The target is the terminase small subunit from Bacillota, or possibly one domain of it: MYDPLPRKAGNKLEKDRRISKEYKRIRKIYKDLPGPLLTLYEGLIERAAYMRVTLEDYEVDLDEGGYTEMFTQSINTPPYERERPVARLYNAMVKNYQVVMKQLADKLPEQSTADVSEEILRFAVGGKK

The starting design is a 90-residue minibinder: GPFTDADAREFSDSTRRVAPEDLRDLIIDLAEDPDEDDLRILRGLRAGEEPKNFMGRVIGSAFAAFGVTPEDRAEILDAAIAVLERALSR

Predicted starting complex, target first:
Amino acid sequence: MYDPLPRKAGNKLEKDRRISKEYKRIRKIYKDLPGPLLTLYEGLIERAAYMRVTLEDYEVDLDEGGYTEMFTQSINTPPYERERPVARLYNAMVKNYQVVMKQLADKLPEQSTADVSEEILRFAVGGKK
Amino acid sequence: GPFTDADAREFSDSTRRVAPEDLRDLIIDLAEDPDEDDLRILRGLRAGEEPKNFMGRVIGSAFAAFGVTPEDRAEILDAAIAVLERALSR
């Protein structure tokens, strides 16, 4: 059950609105699949939409705070630069997102064009094509 | 914790400021470029069914978050359904 606190609800609703629009965008790529098959993919589509929105939020954080911070392992060692926790979360989610998007690409209708497949892979980003 | 009369009035005023039209417009925005599945989900919600997809869950969460009464939920859903029905009749 969702907690109906007004401030918390407003932030949650705005993120959910972004996720829902991305969900619908992805779902339309698969609109011609038989209904039972599309129902089977609903969870994967929702996961992809959630990940995309969450990655966008991480990118805002990273744009403001950068990818690295100075870290001291112990009082006896000099500080050194290391990856911020959010950068680690971002990199991990990008990899997971690519897996989800590959699973979705494998399920594209035969009639879907290379353009649609290329668009999905482009969102998976920067890996090899 | 202790919920004062002032807190109750402020909370009540906050929930009263959410007009049915605002929630209808949210639903229509969520169902942008509607299809038959969108209409089916809204009709299911109107009939009291559990949400079957993410859009339905978002709508249900919004109703809960803003404390929307059952009567207002029915009104909001009927209005949104009418908009989608008109859009899909073409």

The site is a helical surface rich in basic side chains. Target Arg17, Lys21, Lys24, Arg27 and Lys28 form salt bridges with an acidic stretch of the binder running from Asp29 to Asp38. Alongside, binder Leu26 and Phe66 rest against target Leu13, and binder Arg57 pairs with target Glu46. All the structures and outcomes here are computed predictions, untested by experiment. Each design is made from the best one so far, which I call the template.

The thing to know about Ala31Trp is that it greatly weakens the predicted interaction. Ala31, in binder helix 2, only grazes target Lys24, and with tryptophan there the binder cannot be placed reliably. The ring may simply lack room.

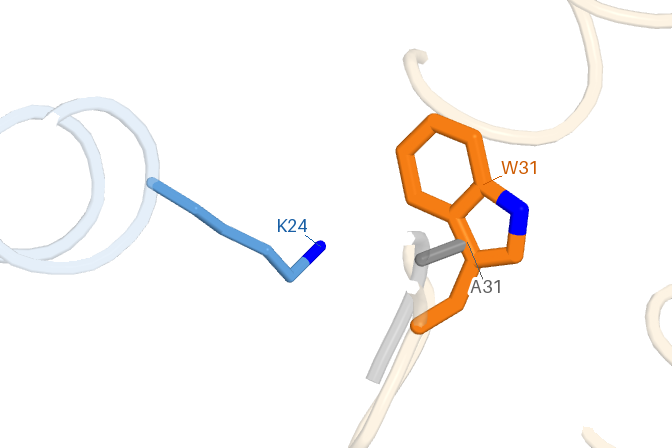
Ala31Trp laid onto the earlier pose beside target Lys24, with the old side chain gray, the new one orange and the target blue. Here and below, any dashes link polar atoms that lie close in one sampled model; a bond that most other predictions lack is treated as absent in the text.

Following Asp29Glu and Pro34Arg, the complex shows severely impaired binding in the model. Asp29 in helix 2 bridges target Arg17 and Lys21, while loop residue Pro34 brushes target Lys24. No dependable pose emerges. A longer acid could misalign the bridges, or the arginine could be repelled by this basic surface.

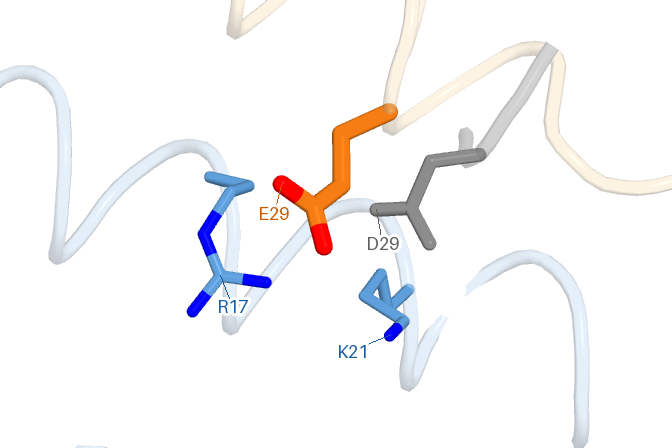
Asp29Glu with target Arg17 and Lys21.

Leu30Glu renders the binder far less potent in predicted binding. Leu30 in helix 2 lies against target Arg17, and the variant finds no convincing placement. An acid beside arginine looks attractive, but arginine also has a hydrocarbon stem, which leucine probably suits better.

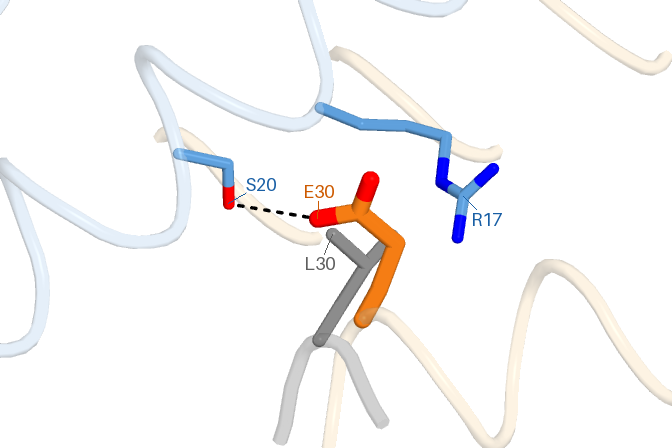
Leu30Glu with target Arg17 and Ser20.

Next comes Phe66Trp; binding rises sharply, per the model. Phe66 in helix 4 contacts target Leu13. Tryptophan keeps that contact, reaches target Tyr2 and Leu5, and hydrogen-bonds to the backbone of target Asp3, which a phenyl ring cannot do. The pose shifts, bringing binder Pro20, Val68 and Thr69 onto target Tyr2. Engaging the target's N-terminal loop likely explains the gain, and this design becomes the template.

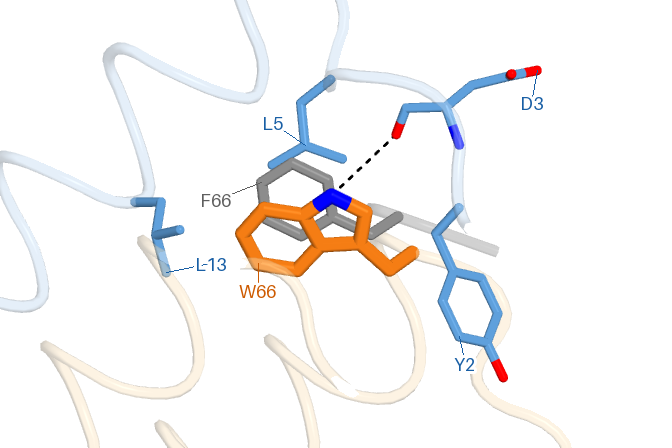
Phe66Trp with target Tyr2, Asp3, Leu5 and Leu13.

Introduced into the template, Ala65Phe produces a loss in predicted binding. Ala65 in helix 4 sits against target Leu5, and phenylalanine adds target Lys12 and Leu13. However, binder Asp35 loses its salt bridge to target Arg27, and binder Asp72 its packing against target Tyr2. The extra bulk seems to cost more elsewhere than it earns locally.

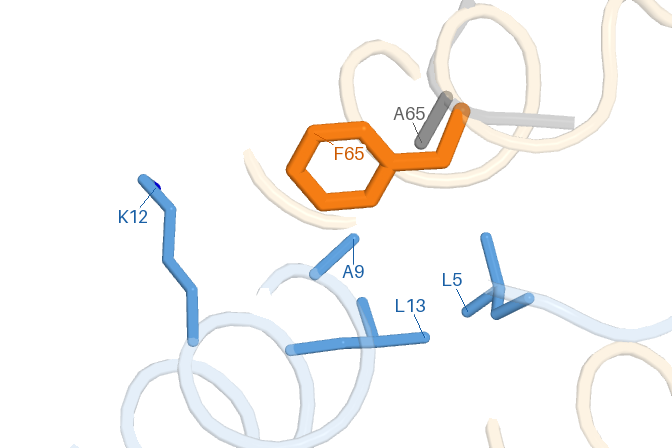
Ala65Phe with target Leu5, Ala9, Lys12 and Leu13.

The modeled complex suggests that Met55Gln loosens binding greatly. Met55 in helix 4 hardly reaches target Tyr23, whereas glutamine leans on it and hydrogen-bonds to target Ser20. But the binder shifts, and its Leu30 and Glu32 lose their backbone hydrogen bonds to target Lys24, apparently a poor trade.

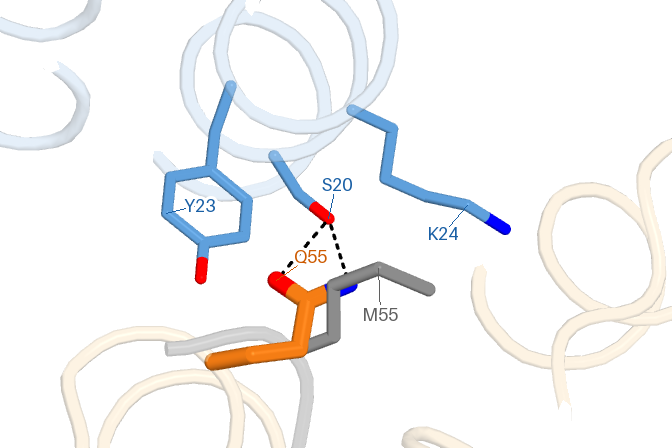
Met55Gln with target Ser20, Tyr23 and Lys24.

The point about Ala62Trp with Trp66Ile is that the pair weakens the predicted interaction. In helix 4, position 62 goes from skimming target Leu13 to packing against it. Isoleucine at 66 keeps only that same leucine, giving up target Tyr2, Asp3 and Leu5, and the pose moves. I suspect the lost hold on the loop, though neither edit is tested alone.

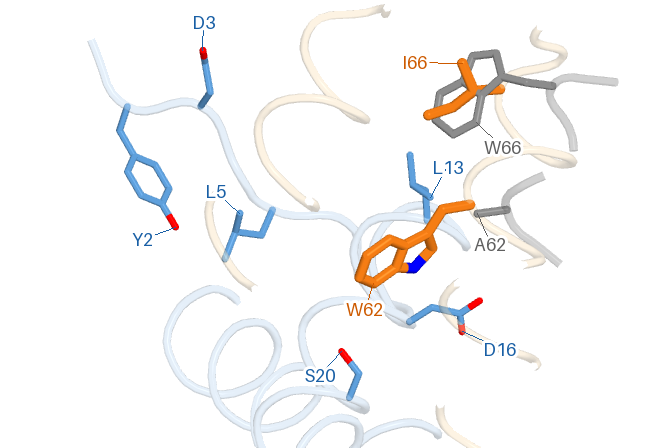
Trp66Ile and Ala62Trp with target Tyr2, Asp3, Leu5, Leu13, Asp16 and Ser20.

Following Val68Leu, the complex shows impaired computed binding. Val68, in a binder loop, nestles against target Tyr2. Leucine makes no lasting contact, and the bridge from binder Asp35 to target Arg27 also goes. Both side chains are hydrophobic, so shape is presumably what counts.

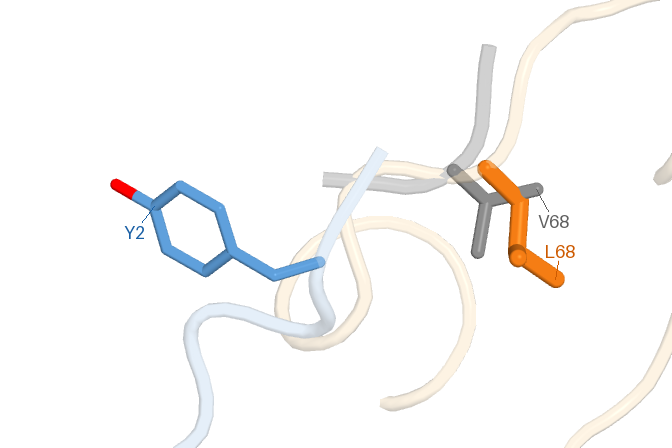
Val68Leu with target Tyr2.

Asp37Arg leaves the binder neither more nor less potent in predicted binding. Asp37 in helix 3 pairs with target Arg27. Arginine puts a like charge there, but gains a hydrogen bond to target Thr39 and a salt bridge to target Glu42. The effects appear to cancel, and the template stands.

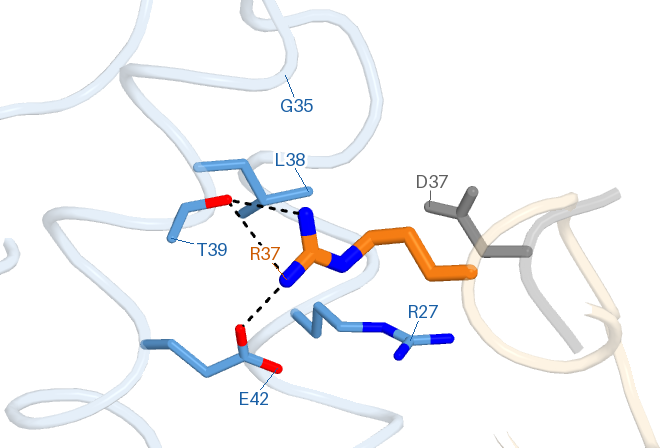
Asp37Arg with target Arg27, Thr39 and Glu42.

With Asn53Leu and Asp72Glu, binding drops, per the model. Loop residue Asn53 just brushes target Tyr23 and Glu42, and leucine settles against the latter. Asp72 in helix 5 hydrogen-bonds to target Tyr2, while glutamate holds no steady contact. Binder Trp66 also loses its hydrogen bond, and binder Val68 its packing. A looser grip on the target's N-terminal loop may be responsible, but the edits cannot be separated.

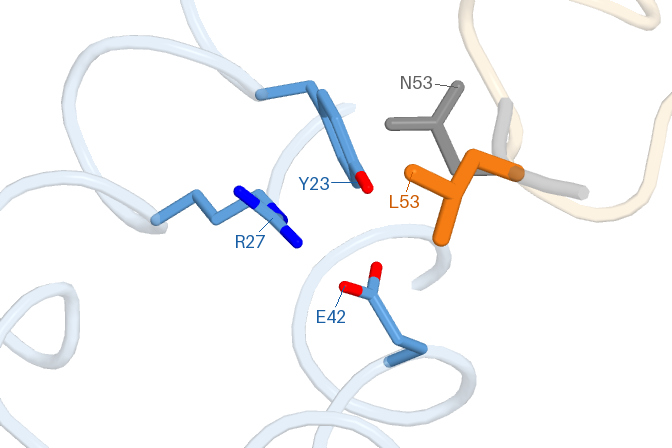
Asn53Leu with target Tyr23, Arg27 and Glu42.

Introduced into the template, Asp37Trp produces a gain in predicted binding. The salt bridge to target Arg27 gives way to packing against that arginine and target Leu38, and binder Val58 picks up target Asp16. Since either charge at 37 fares about equally, a broad ring covering these side chains seems more useful than an ion pair. This design is the new template.

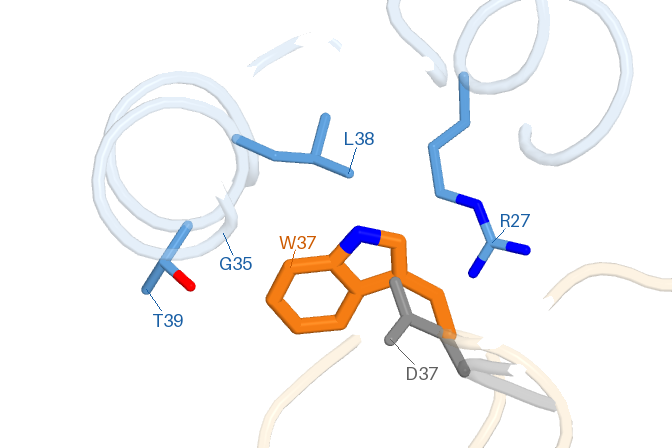
Asp37Trp with target Arg27, Gly35, Leu38 and Thr39.

The modeled complex suggests that Phe54Pro with Gly67Arg tightens binding. At the start of helix 4, proline keeps phenylalanine's contacts with target Ser20, Tyr23 and Glu46, but loses target Ile19 and a backbone hydrogen bond to target Glu42. Loop position 67 only grazes target Tyr2 before and after. New backbone hydrogen bonds join binder Asp29 to target Lys21 and binder Met55 to target Ser20, though binder Trp66 leaves target Leu13. Proline may steady the helix's first turn, but neither edit can be credited alone. Both enter the template.

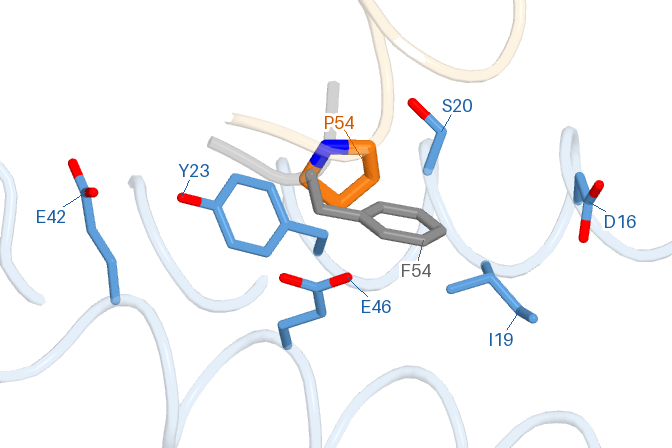
Phe54Pro with target Ile19, Ser20, Tyr23, Glu42 and Glu46.

The thing to know about Leu26Gln is that it leaves the predicted interaction essentially alone. In helix 2, glutamine lies against target Arg17 as leucine does, and adds a backbone hydrogen bond. The binder's own Arg17 gains target Met1 and Asp3, while binder Pro20 loses target Tyr2 and binder Asp29 loses some contact with target Lys21. The exchange looks even, and the edit is not kept.

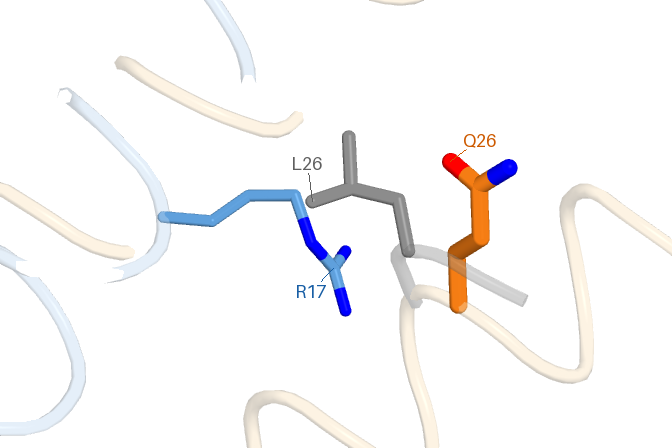
Leu26Gln with target Arg17.

Following Leu30Ser, the complex shows impaired binding in the model. The backbone hydrogen bond to target Lys24 survives, but binder positions 30 and 26 both stop packing against target Arg17. Together with the glutamate result, this argues for a nonpolar side chain at 30.

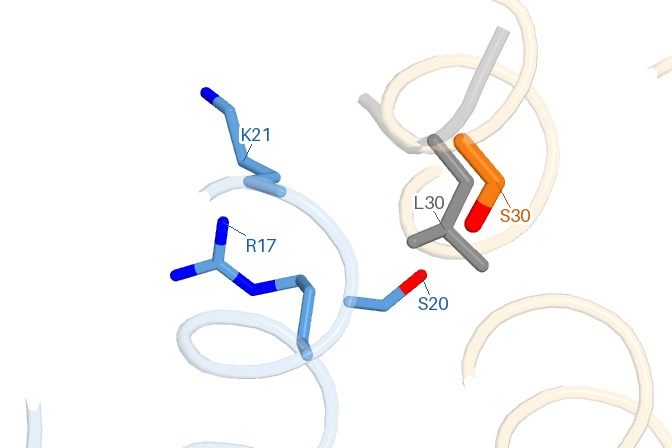
Leu30Ser with target Arg17, Ser20 and Lys21.

Met55Ala makes the binder neither stronger nor weaker in predicted binding. A backbone hydrogen bond to target Ser20 is exchanged for contact with target Tyr23, with mixed gains and losses elsewhere. Methionine's length seems dispensable, so glutamine's trouble on the earlier template may have been its polarity. The template keeps Met55.

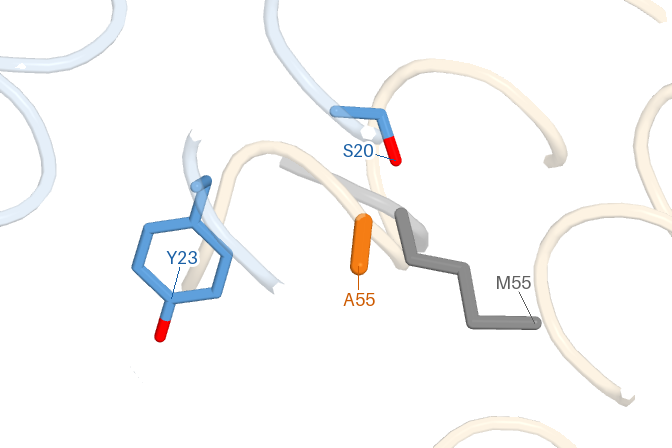
Met55Ala with target Ser20 and Tyr23.

With Leu26Tyr and Ala31Glu, binding drops steeply, per the model. In the template, these helix 2 positions respectively rest on target Arg17 and skim target Lys24. The variant has no trustworthy pose, so contacts cannot explain the loss. It echoes Ala31Trp, but the tyrosine could equally be at fault.

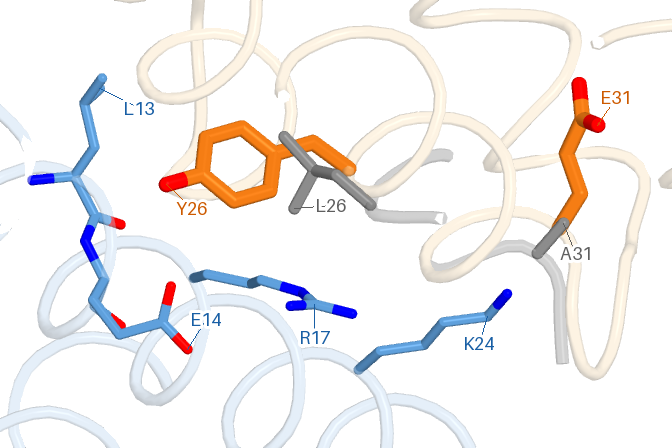
Leu26Tyr and Ala31Glu with target Leu13, Glu14, Arg17 and Lys24.

The best design overall carries Asp37Trp, Phe54Pro, Phe66Trp and Gly67Arg, and is predicted to bind far better than the start: GPFTDADAREFSDSTRRVAPEDLRDLIIDLAEDPDEWDLRILRGLRAGEEPKNPMGRVIGSAFAAWRVTPEDRAEILDAAIAVLERALSR

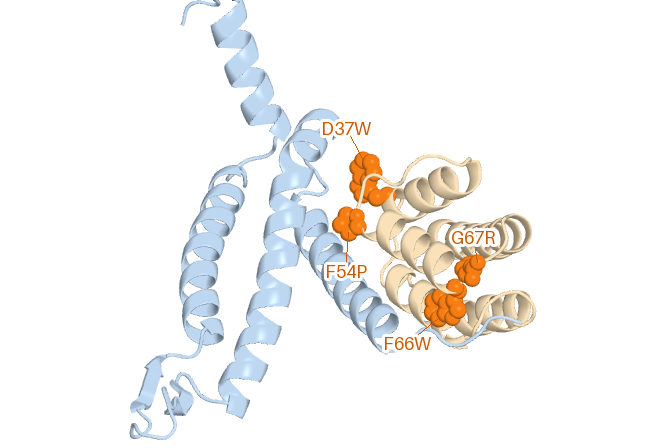
The final complex, with the target pale blue, the binder pale orange and the side chains that differ from the start as orange spheres.

The predictions favor a binder that holds both the target's basic helical face and its N-terminal loop. On the helical face, that means acids at binder 29, 32, 35 and 38 to meet target Arg17, Lys21, Lys24 and Lys28, and binder Arg57 opposite target Glu46. The target's arginines also serve as packing surfaces, with binder Leu30 on Arg17 and binder Trp37 on Arg27. Proline at binder 54 is favored, at least together with Arg67. At the loop, the predictions favor binder Trp66, which both packs and donates a hydrogen bond, with compact Val68 and short, acidic Asp72 meeting target Tyr2.

They disfavor polar replacements at binder 30, bulky rings at 31 or 65, glutamine at 55 and leucine at 68. Against this target, a new local contact is expected to be worth little if it unsettles the rest of the interface.